This target is a chaperone protein DnaJ from asterids, a group of flowering plants, and the chain shown may be one domain of it. DnaJ proteins are partners of the chaperone Hsp70.

Target sequence: MGVDYYKILQVDRSAKDDDLKKAYRKLAMKWHPDKNPNNKKEAEAKFKQISEAYDVLSDPQRGRFMISSARKV

What does the site look like? It is mostly helix, with one loop residue, H32. One side is rich in positive charge: K21, K22, R25 and K26. Greasy and aromatic side chains, Y24, M29, F47 and Y54, lie among these charges and beyond them, and D34, E44 and D55 add some negative charge.

The binder is an antibody Fv with a heavy chain (HC) and a light chain (LC), each numbered straight along its own sequence.

Starting HC and LC: VH: EVKLEESGGGLVQAGGSMKLSCVASGFTFSEYHMNWVRQSPEKGLEWVAEIWGKHVSYATHYAESVKGRFSISRDDSRSTVYLQMNNLRAEDTGIYYCTRSGPYLFDLMVYWGQGTSVTVSS VL: DIVLTQSPASLAVSPGQRATISCRPSESFNEDEEDFYNWFQQKPGQPPKLLIYALSSRASGVPARFTGSGSGTDFSLNIHPMEEDDIAMYFCQQSFSDPLTFGGGTKLEIK

Modelled complex:
Amino acid sequence: MGVDYYKILQVDRSAKDDDLKKAYRKLAMKWHPDKNPNNKKEAEAKFKQISEAYDVLSDPQRGRFMISSARKV
Amino acid sequence: EVKLEESGGGLVQAGGSMKLSCVASGFTFSEYHMNWVRQSPEKGLEWVAEIWGKHVSYATHYAESVKGRFSISRDDSRSTVYLQMNNLRAEDTGIYYCTRSGPYLFDLMVYWGQGTSVTVSS
Amino acid sequence: DIVLTQSPASLAVSPGQRATISCRPSESFNEDEEDFYNWFQQKPGQPPKLLIYALSSRASGVPARFTGSGSGTDFSLNIHPMEEDDIAMYFCQQSFSDPLTFGGGTKLEIK
Repeated sequence: MGVDYYKILQVDRSAKDDDLKKAYRKLAMKWHPDKNPNNKKEAEAKFKQISEAYDVLSDPQRGRFMISSARKV
Repeated sequence: EVKLEESGGGLVQAGGSMKLSCVASGFTFSEYHMNWVRQSPEKGLEWVAEIWGKHVSYATHYAESVKGRFSISRDDSRSTVYLQMNNLRAEDTGIYYCTRSGPYLFDLMVYWGQGTSVTVSS
Repeated sequence: DIVLTQSPASLAVSPGQRATISCRPSESFNEDEEDFYNWFQQKPGQPPKLLIYALSSRASGVPARFTGSGSGTDFSLNIHPMEEDDIAMYFCQQSFSDPLTFGGGTKLEIK
């Protein structure tokens, strides 16, 4: 079972590039270490998850791979 | 101390090309997003292009008015961001600033260079 | 594109008084999007300098007399008390919806 990056970004699987970027911005704001001074370790971990999810879903080549893999499973 | 220094501006004829550079120091360059913002009396401040840091695979984005004509790039080993401008038009005239943003969104555009002047003659 | 309409275009304020600069977006912002409003100060011959980020947070070294606020379709920068060092252009910016856009600017002068 692979990681569900759409769930990490809290977006529908039909999300377009603009929706992905907006979702990323909202989550990055929420989990910025400076906005979470008493929870910096968790915030940093969440930020890394969010950044990876966006990186994967925003790359057309990686997005095609994700869709293709889901169809095979 | 964070420093950004633009260069490469000048006078160019419409239809011409120009490449701007911005040398950065005082921070881990690869972790940050870099932007170009231009300013003119007619249009004020206009965001032009961004290139994201290494952790988000150097994603690039452009203002609609420059898409297909301008290309942003970076060389992290030289701590430098570039703006290649092709098919220049009179409306591209202005002062071009490079700015640092990220790695998170609310760290946007804290540091700006002094700007480099671009004049596109018709 | 989100157009940010600043008012007034020019404002003269006596030292010690209050200056209020308005920024109105062309589309309403939801509560979780309002934190993407920023304010910049620009003095002659200088680049813009970040004053306020995340709606109401002051950037490093920015004095407490600068306050940002707003919601929905109405955002403002308040300067109280006004000082001579505050003579500058002021720009609002939204950084939530691409493209990033700036207001047209407000020139602040001493009365």

In the starting model, LC acids D32, E33, D35 and D98 pair with target lysines and R25, while HC Y104 sits against H32, P33 and F47. No laboratory measurement is used here: the structures and the binding effects are all computational predictions.

Q: Before I put three swaps on the order sheet, HC Y to S at position 104, LC S to N at 57 and LC S to G at 97, tell me: do they hurt predicted binding?

A: Yes, predicted binding suffers, so the start remains the best design so far. Y104, in CDR-H3, covers H32, P33 and F47. Serine is probably too small to do that, and the model can't place it reliably. The two LC residues touch little to begin with, but the swaps come together, so the blame stays shared.

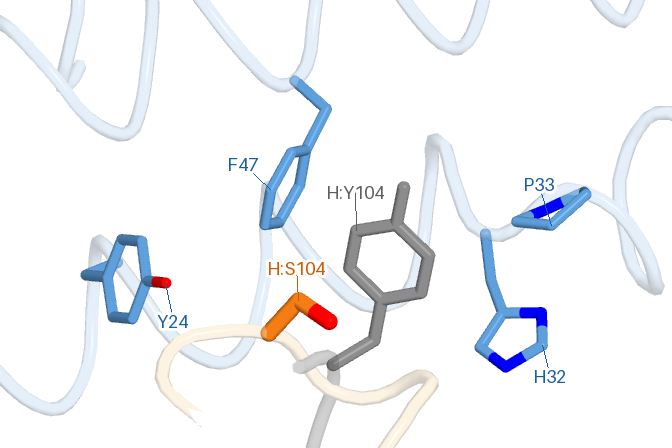
Close-up of HC Y to S at position 104, old side chain gray, new one orange, and target residues Y24, H32, P33 and F47 blue. Dashes in these pictures mark polar contacts in a single prediction; the discussion ignores those that don't recur across predictions.

Q: Tell me what LC D to W at position 32 does to predicted affinity for the target.

A: Lowers it, and the swap is dropped. D32, in CDR-L1, forms a salt bridge with K26. Tryptophan has no charge to offer that lysine, which is a likely reason for the loss, though its modelled position is uncertain.

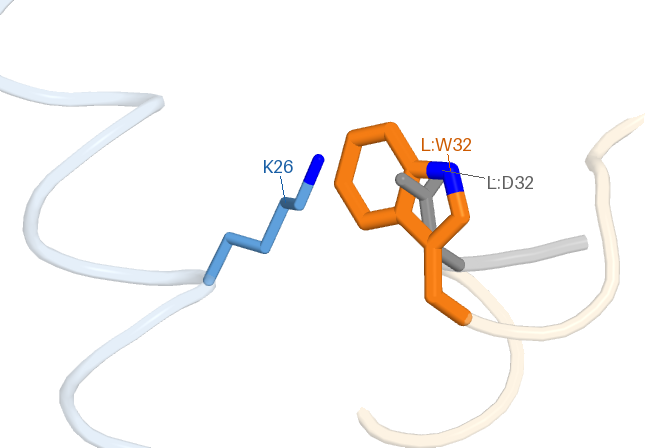
Close-up of LC D to W at position 32, with target residue K26.

Q: Hey, HC F to I at position 106, HC D to S at 107 and LC D to F at 98, all at once: good idea or bad idea for binding?

A: Bad idea; predicted binding drops sharply, and the best design so far stands. LC D98, in CDR-L3, has salt bridges with K21 and R25, and phenylalanine cannot replace that charge. HC F106 also gives up its place against M29, while D107 has no steady contact to lose. The model gives no trustworthy placement for the new side chains, so the damage can't be divided among them.

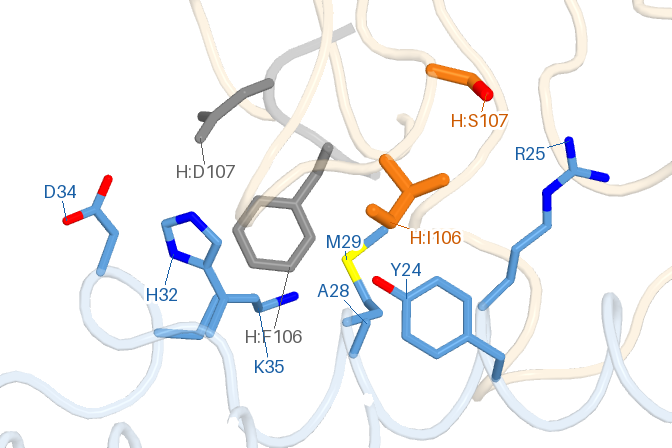
Close-up of HC F to I at position 106 and D to S at 107, laid onto the earlier design's pose, with target residues Y24, R25, A28, M29, H32, D34 and K35.

Q: Would HC L to F at position 105 be considered an affinity-maturing change?

A: No, predicted affinity stays flat, and the swap is not kept. L105, in CDR-H3, has no steady contact at this stage. Phenylalanine reaches M29 and H32 in the model, yet the prediction doesn't reward it. A new contact is not always a gain.

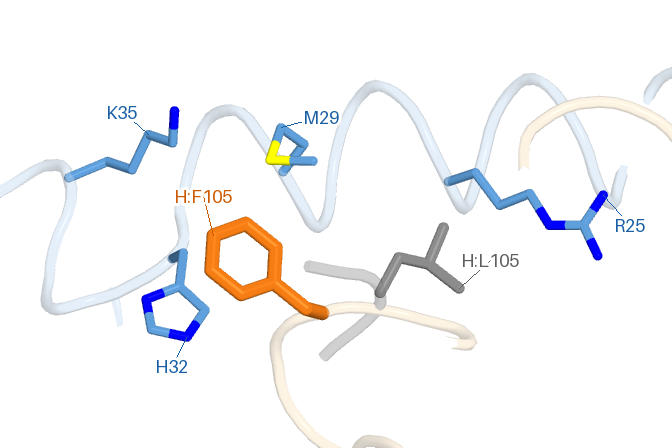
Close-up of HC L to F at position 105, with target residues R25, M29, H32 and K35.

Q: Imagine a version of this binder that differs from the best design so far only by three HC swaps: H to Q at position 55, V to F at 56 and Y to W at 104. How would its predicted affinity compare?

A: Higher than the reference, so all three are carried forward. In CDR-H2, F56 now reaches Y24, S51, Y54 and D55, where valine met only S51. W104 keeps P33 and F47 but loses H32, and Q55 merely grazes its neighbors. The wider aromatic surface at 56 may help, but this step cannot separate the three.

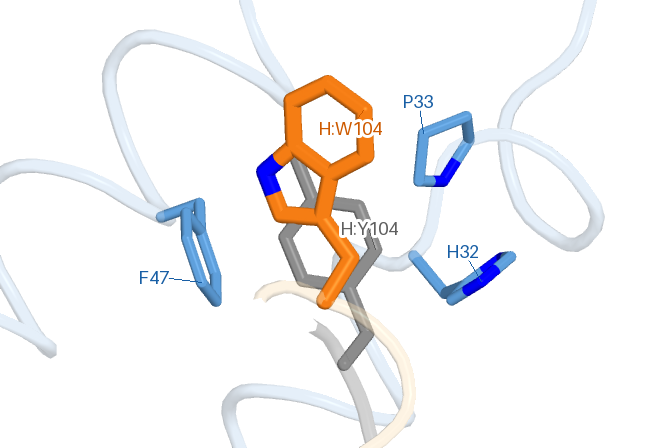
Close-up of HC Y to W at position 104, with target residues H32, P33 and F47.

Q: Is predicted binding preserved, improved or reduced following HC F to N at position 106 together with LC A to W at 54?

A: Improved, and both swaps join the best design so far. In CDR-L2, A54 touches only M29; W54 covers M29, H32, D34 and K35, probably because it is so much larger. N106 lets go of R25, and an LC Y53 hydrogen bond to D34 disappears too. The gain outweighs these losses, but it belongs to the pair.

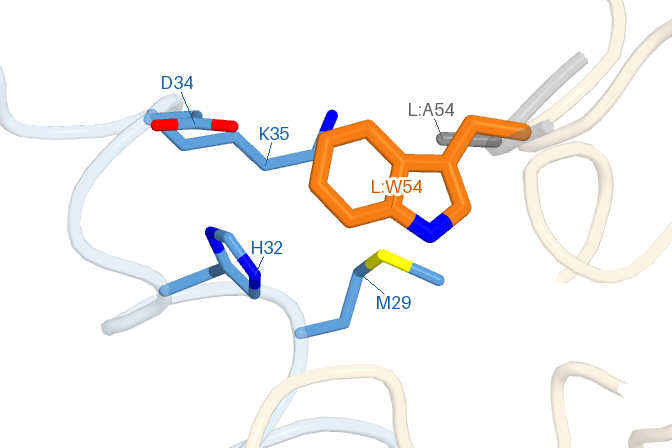
Close-up of LC A to W at position 54, with target residues M29, H32, D34 and K35.

Q: Before I put LC F to I at position 36 on the order sheet, tell me: does it hurt predicted binding?

A: Yes, and badly; the swap is left out. F36, in CDR-L1, lies against R25 and M29. Isoleucine is greasy but has no aromatic ring, which may be what this spot misses. Its modelled position is not reliable.

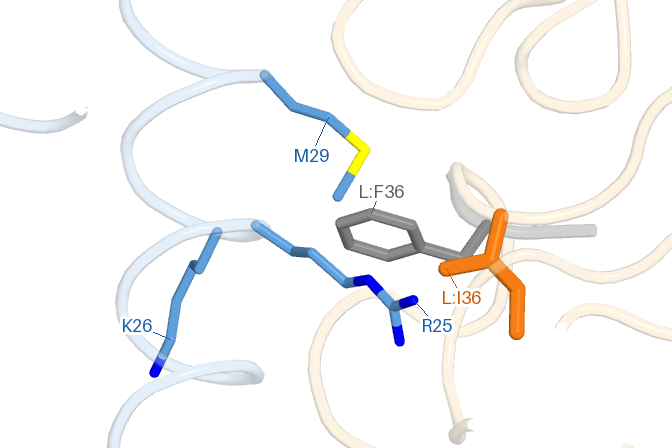
Close-up of LC F to I at position 36, with target residues R25, K26 and M29.

Q: Tell me what HC W to L at position 104 does to predicted affinity for the target.

A: Leaves it about unchanged, so W104 stays. Leucine still covers P33 and F47, and its backbone gains a hydrogen bond to H32. A fairly large greasy side chain seems to be enough here, even without a ring.

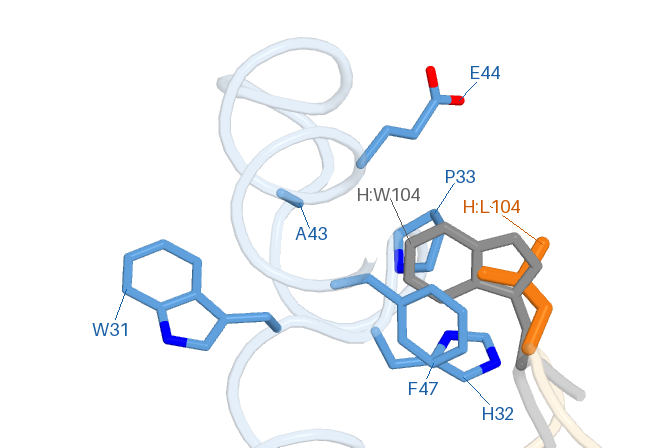
Close-up of HC W to L at position 104, with target residues W31, H32, P33, A43, E44 and F47.

Q: Hey, HC D to N at position 107, LC F to M at 36 and LC D to G at 98: good idea or bad idea for binding?

A: Bad idea; predicted binding falls steeply, and none of the three is kept. The set removes the ring beside R25 and M29 along with the D98 charge that pairs with K21 and R25. Either loss could plausibly hurt, but the step doesn't isolate them, and the new side chains are placed without confidence.

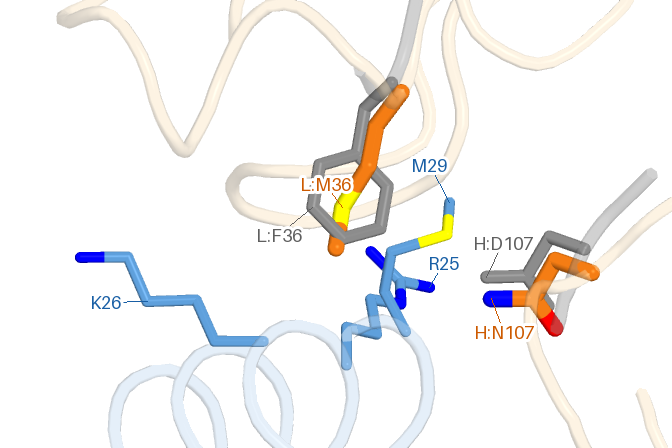
Close-up of LC F to M at position 36 and HC D to N at 107, with target residues R25, K26 and M29.

Q: Would HC E to D at position 50 be considered an affinity-maturing change?

A: Yes, by prediction it matures affinity, and it is carried forward. That may surprise you: E50, in CDR-H2, has a salt bridge with K21, and the shorter aspartate has no steady contact at all. HC F56 does pick up F47, but the contacts alone don't really explain the gain.

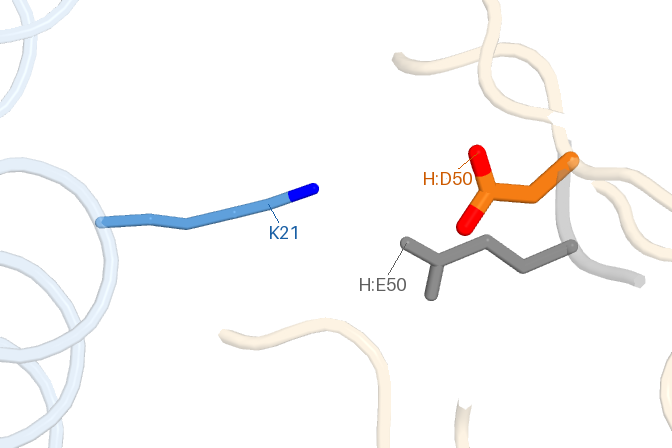
Close-up of HC E to D at position 50, with target residue K21.

Q: Imagine a version of this binder that differs from the best design so far only by LC E to R at position 33. How would its predicted affinity compare?

A: Lower than the reference, so E33 stays. This CDR-L1 glutamate forms a salt bridge with K26. Arginine brings a positive charge towards a positive patch, and repulsion is the likely problem. LC Y53 regains a hydrogen bond to D34, but that doesn't make up for it.

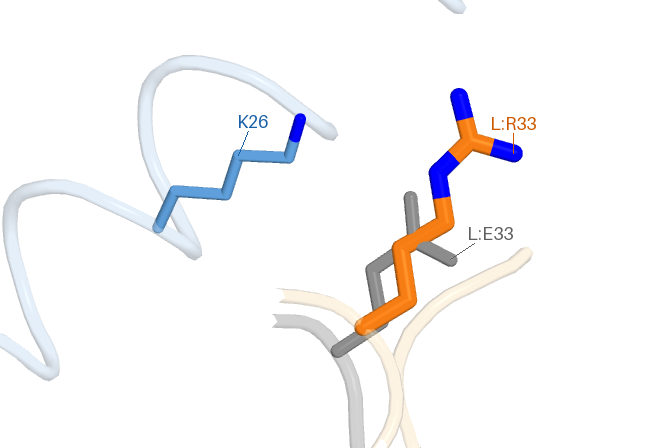
Close-up of LC E to R at position 33, with target residue K26.

Q: Is predicted binding preserved, improved or reduced following LC F to L at position 36?

A: Reduced, and the swap is not adopted. Leucine still meets M29 but loses R25, and it lacks the ring that can sit well beside arginine's positive charge. Nearby, LC E33 also loses its salt bridge with K26, and HC W52 loses Y24.

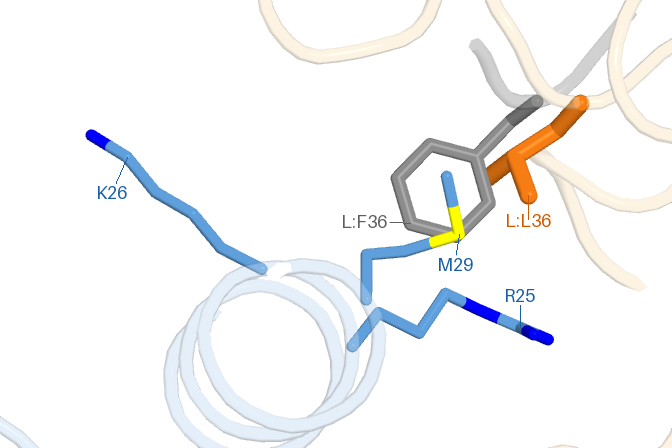
Close-up of LC F to L at position 36, with target residues R25, K26 and M29.

Q: Before I put HC S to V at position 57, HC L to H at 105 and LC D to N at 98 on the order sheet, tell me: do they hurt predicted binding?

A: Yes, by a wide margin, and all three are set aside. S57 has a hydrogen bond to D55 that valine's side chain cannot make. L105 now lies against R25, A28 and M29, and D98 holds its salt bridges with K21 and R25; asparagine there has no charge. With three swaps and uncertain placements, no single culprit emerges.

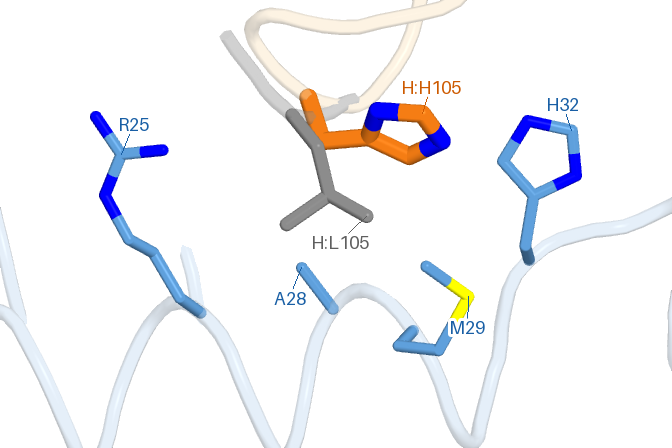
Close-up of HC L to H at position 105, with target residues R25, A28, M29 and H32.

Q: Tell me what HC Y to P at position 58, LC D to G at 98 and LC L to V at 100 do together to predicted affinity.

A: They lower it, so the best design so far is unchanged. Glycine has no side chain to pair with K21 and R25, a likely part of the loss. HC W52 also comes away from K21 and Y24, while HC W104 gains E44. Y58 has no steady contact before or after, and L100 only grazes R25.

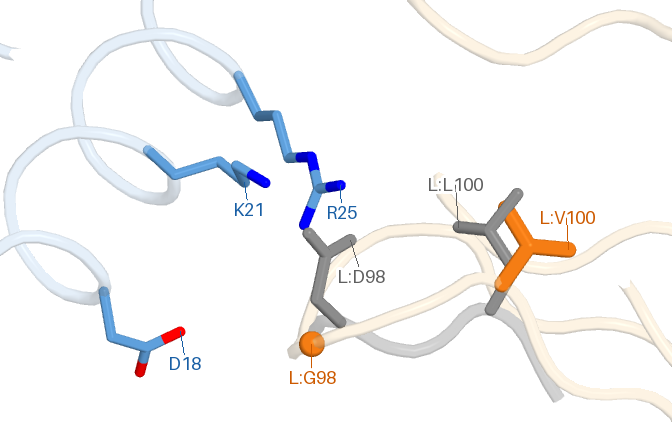
Close-up of LC D to G at position 98 and L to V at 100, with target residues D18, K21 and R25.

Q: Hey, HC W to V at position 104 plus LC W to V at 54: good idea or bad idea for binding?

A: Bad idea; predicted binding drops heavily, and both tryptophans stay. V104 loses H32, P33 and F47, and V54 keeps only M29 of its four partners. Valine is probably too small to span either area, but the two effects can't be told apart.

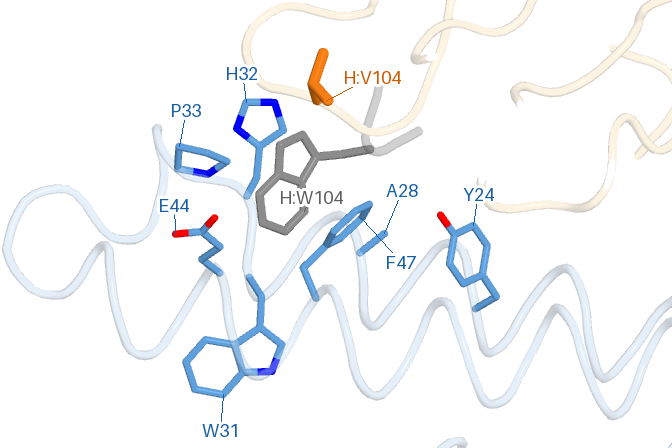
Close-up of HC W to V at position 104, with target residues Y24, A28, W31, H32, P33, E44 and F47.

Q: Would three HC swaps, D to E at position 50, F to V at 56 and W to Y at 104, be considered affinity-maturing?

A: No, they erode predicted affinity and are rejected. E50 regains its salt bridge with K21, and Y104 still covers H32, P33 and F47. V56, though, touches only S51, where F56 also meets Y24, F47 and Y54. That smaller surface may matter, but the whole pose shifts as well, so the cause stays shared.

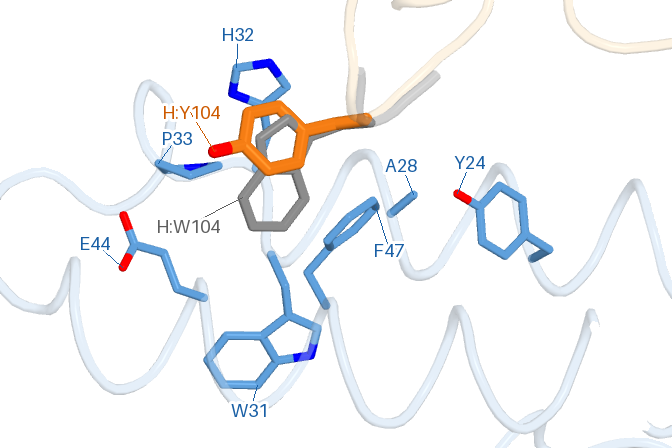
Close-up of HC W to Y at position 104, with target residues Y24, A28, W31, H32, P33, E44 and F47.

Q: Imagine a version of this binder that differs from the best design so far only by HC Y to F at position 58, HC D to P at 107 and LC F to Y at 96. How would its predicted affinity compare?

A: Far lower than the reference, so none is taken up. Y96 looks fine on paper: it keeps F96's contacts with K22, K26 and R25 and adds a hydrogen bond to K26. But the pose shifts, and HC F56 loses Y24 and F47. The contacts don't show which swap is responsible.

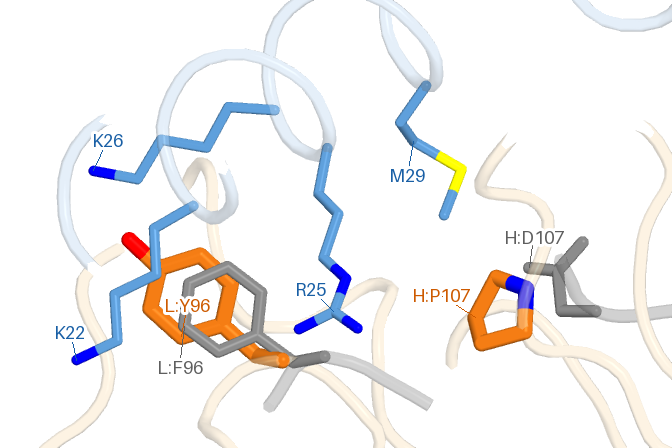
Close-up of LC F to Y at position 96 and HC D to P at 107, with target residues K22, R25, K26 and M29.

Q: Is predicted binding preserved, improved or reduced following HC Y to L at position 58 with HC P to N at 103?

A: Preserved, more or less, and the swaps are not kept. Y58 has no steady contact with the target and P103 only brushes F47, so there is probably little to lose.

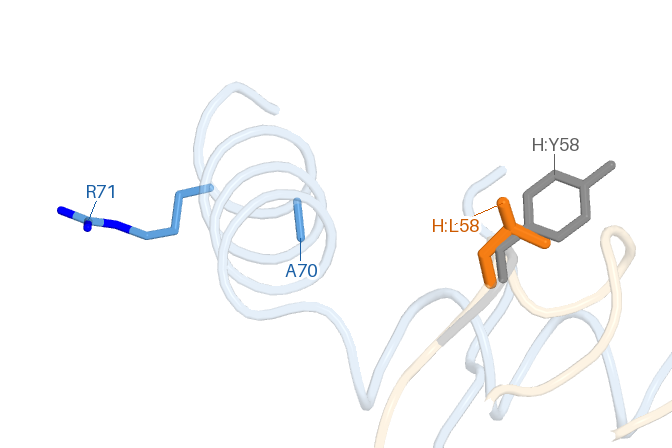
Close-up of HC Y to L at position 58, with target residues A70 and R71.

So which design comes out on top? It is the start plus HC E50D, H55Q, V56F, Y104W and F106N, and LC A54W. It is predicted to be far better than the start, with moderate confidence in its modelled interface.

Final HC and LC: VH: EVKLEESGGGLVQAGGSMKLSCVASGFTFSEYHMNWVRQSPEKGLEWVADIWGKQFSYATHYAESVKGRFSISRDDSRSTVYLQMNNLRAEDTGIYYCTRSGPWLNDLMVYWGQGTSVTVSS VL: DIVLTQSPASLAVSPGQRATISCRPSESFNEDEEDFYNWFQQKPGQPPKLLIYWLSSRASGVPARFTGSGSGTDFSLNIHPMEEDDIAMYFCQQSFSDPLTFGGGTKLEIK

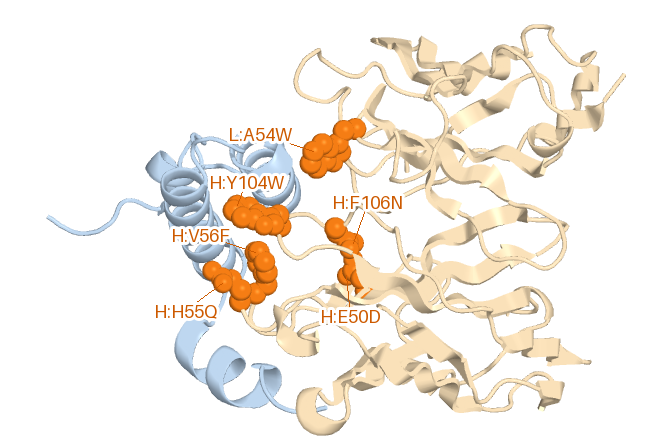
The whole final complex, target pale blue and binder pale orange, with the side chains that differ from the start as orange spheres.

What, then, does this target want from a binder? The predictions favor negative charge on LC facing the basic patch. D32 and E33 each matter when swapped alone. D98 points the same way, since every set that removes it does worse, though never on its own. D35 pairs with K35 but is never tested.

At LC 36, they favor an aromatic ring: isoleucine and leucine each lose on their own. At HC 104, they favor a large greasy side chain over P33 and F47. Tryptophan and leucine come out about equal, while serine and valine appear only in losing sets.

Breadth seems useful at HC 56 and LC 54, where phenylalanine and tryptophan arrive in winning sets and their smaller replacements in losing ones. That evidence is shared with other swaps.

What is best avoided? Positive or uncharged side chains in place of LC D32 or E33, and small ones at HC 104. Be wary of HC 107 too: every set that changes it does far worse, for reasons the contacts don't reveal. And don't just count contacts. At HC 50, aspartate is predicted to beat glutamate despite losing a salt bridge, and at HC 105, phenylalanine adds contacts for no predicted gain.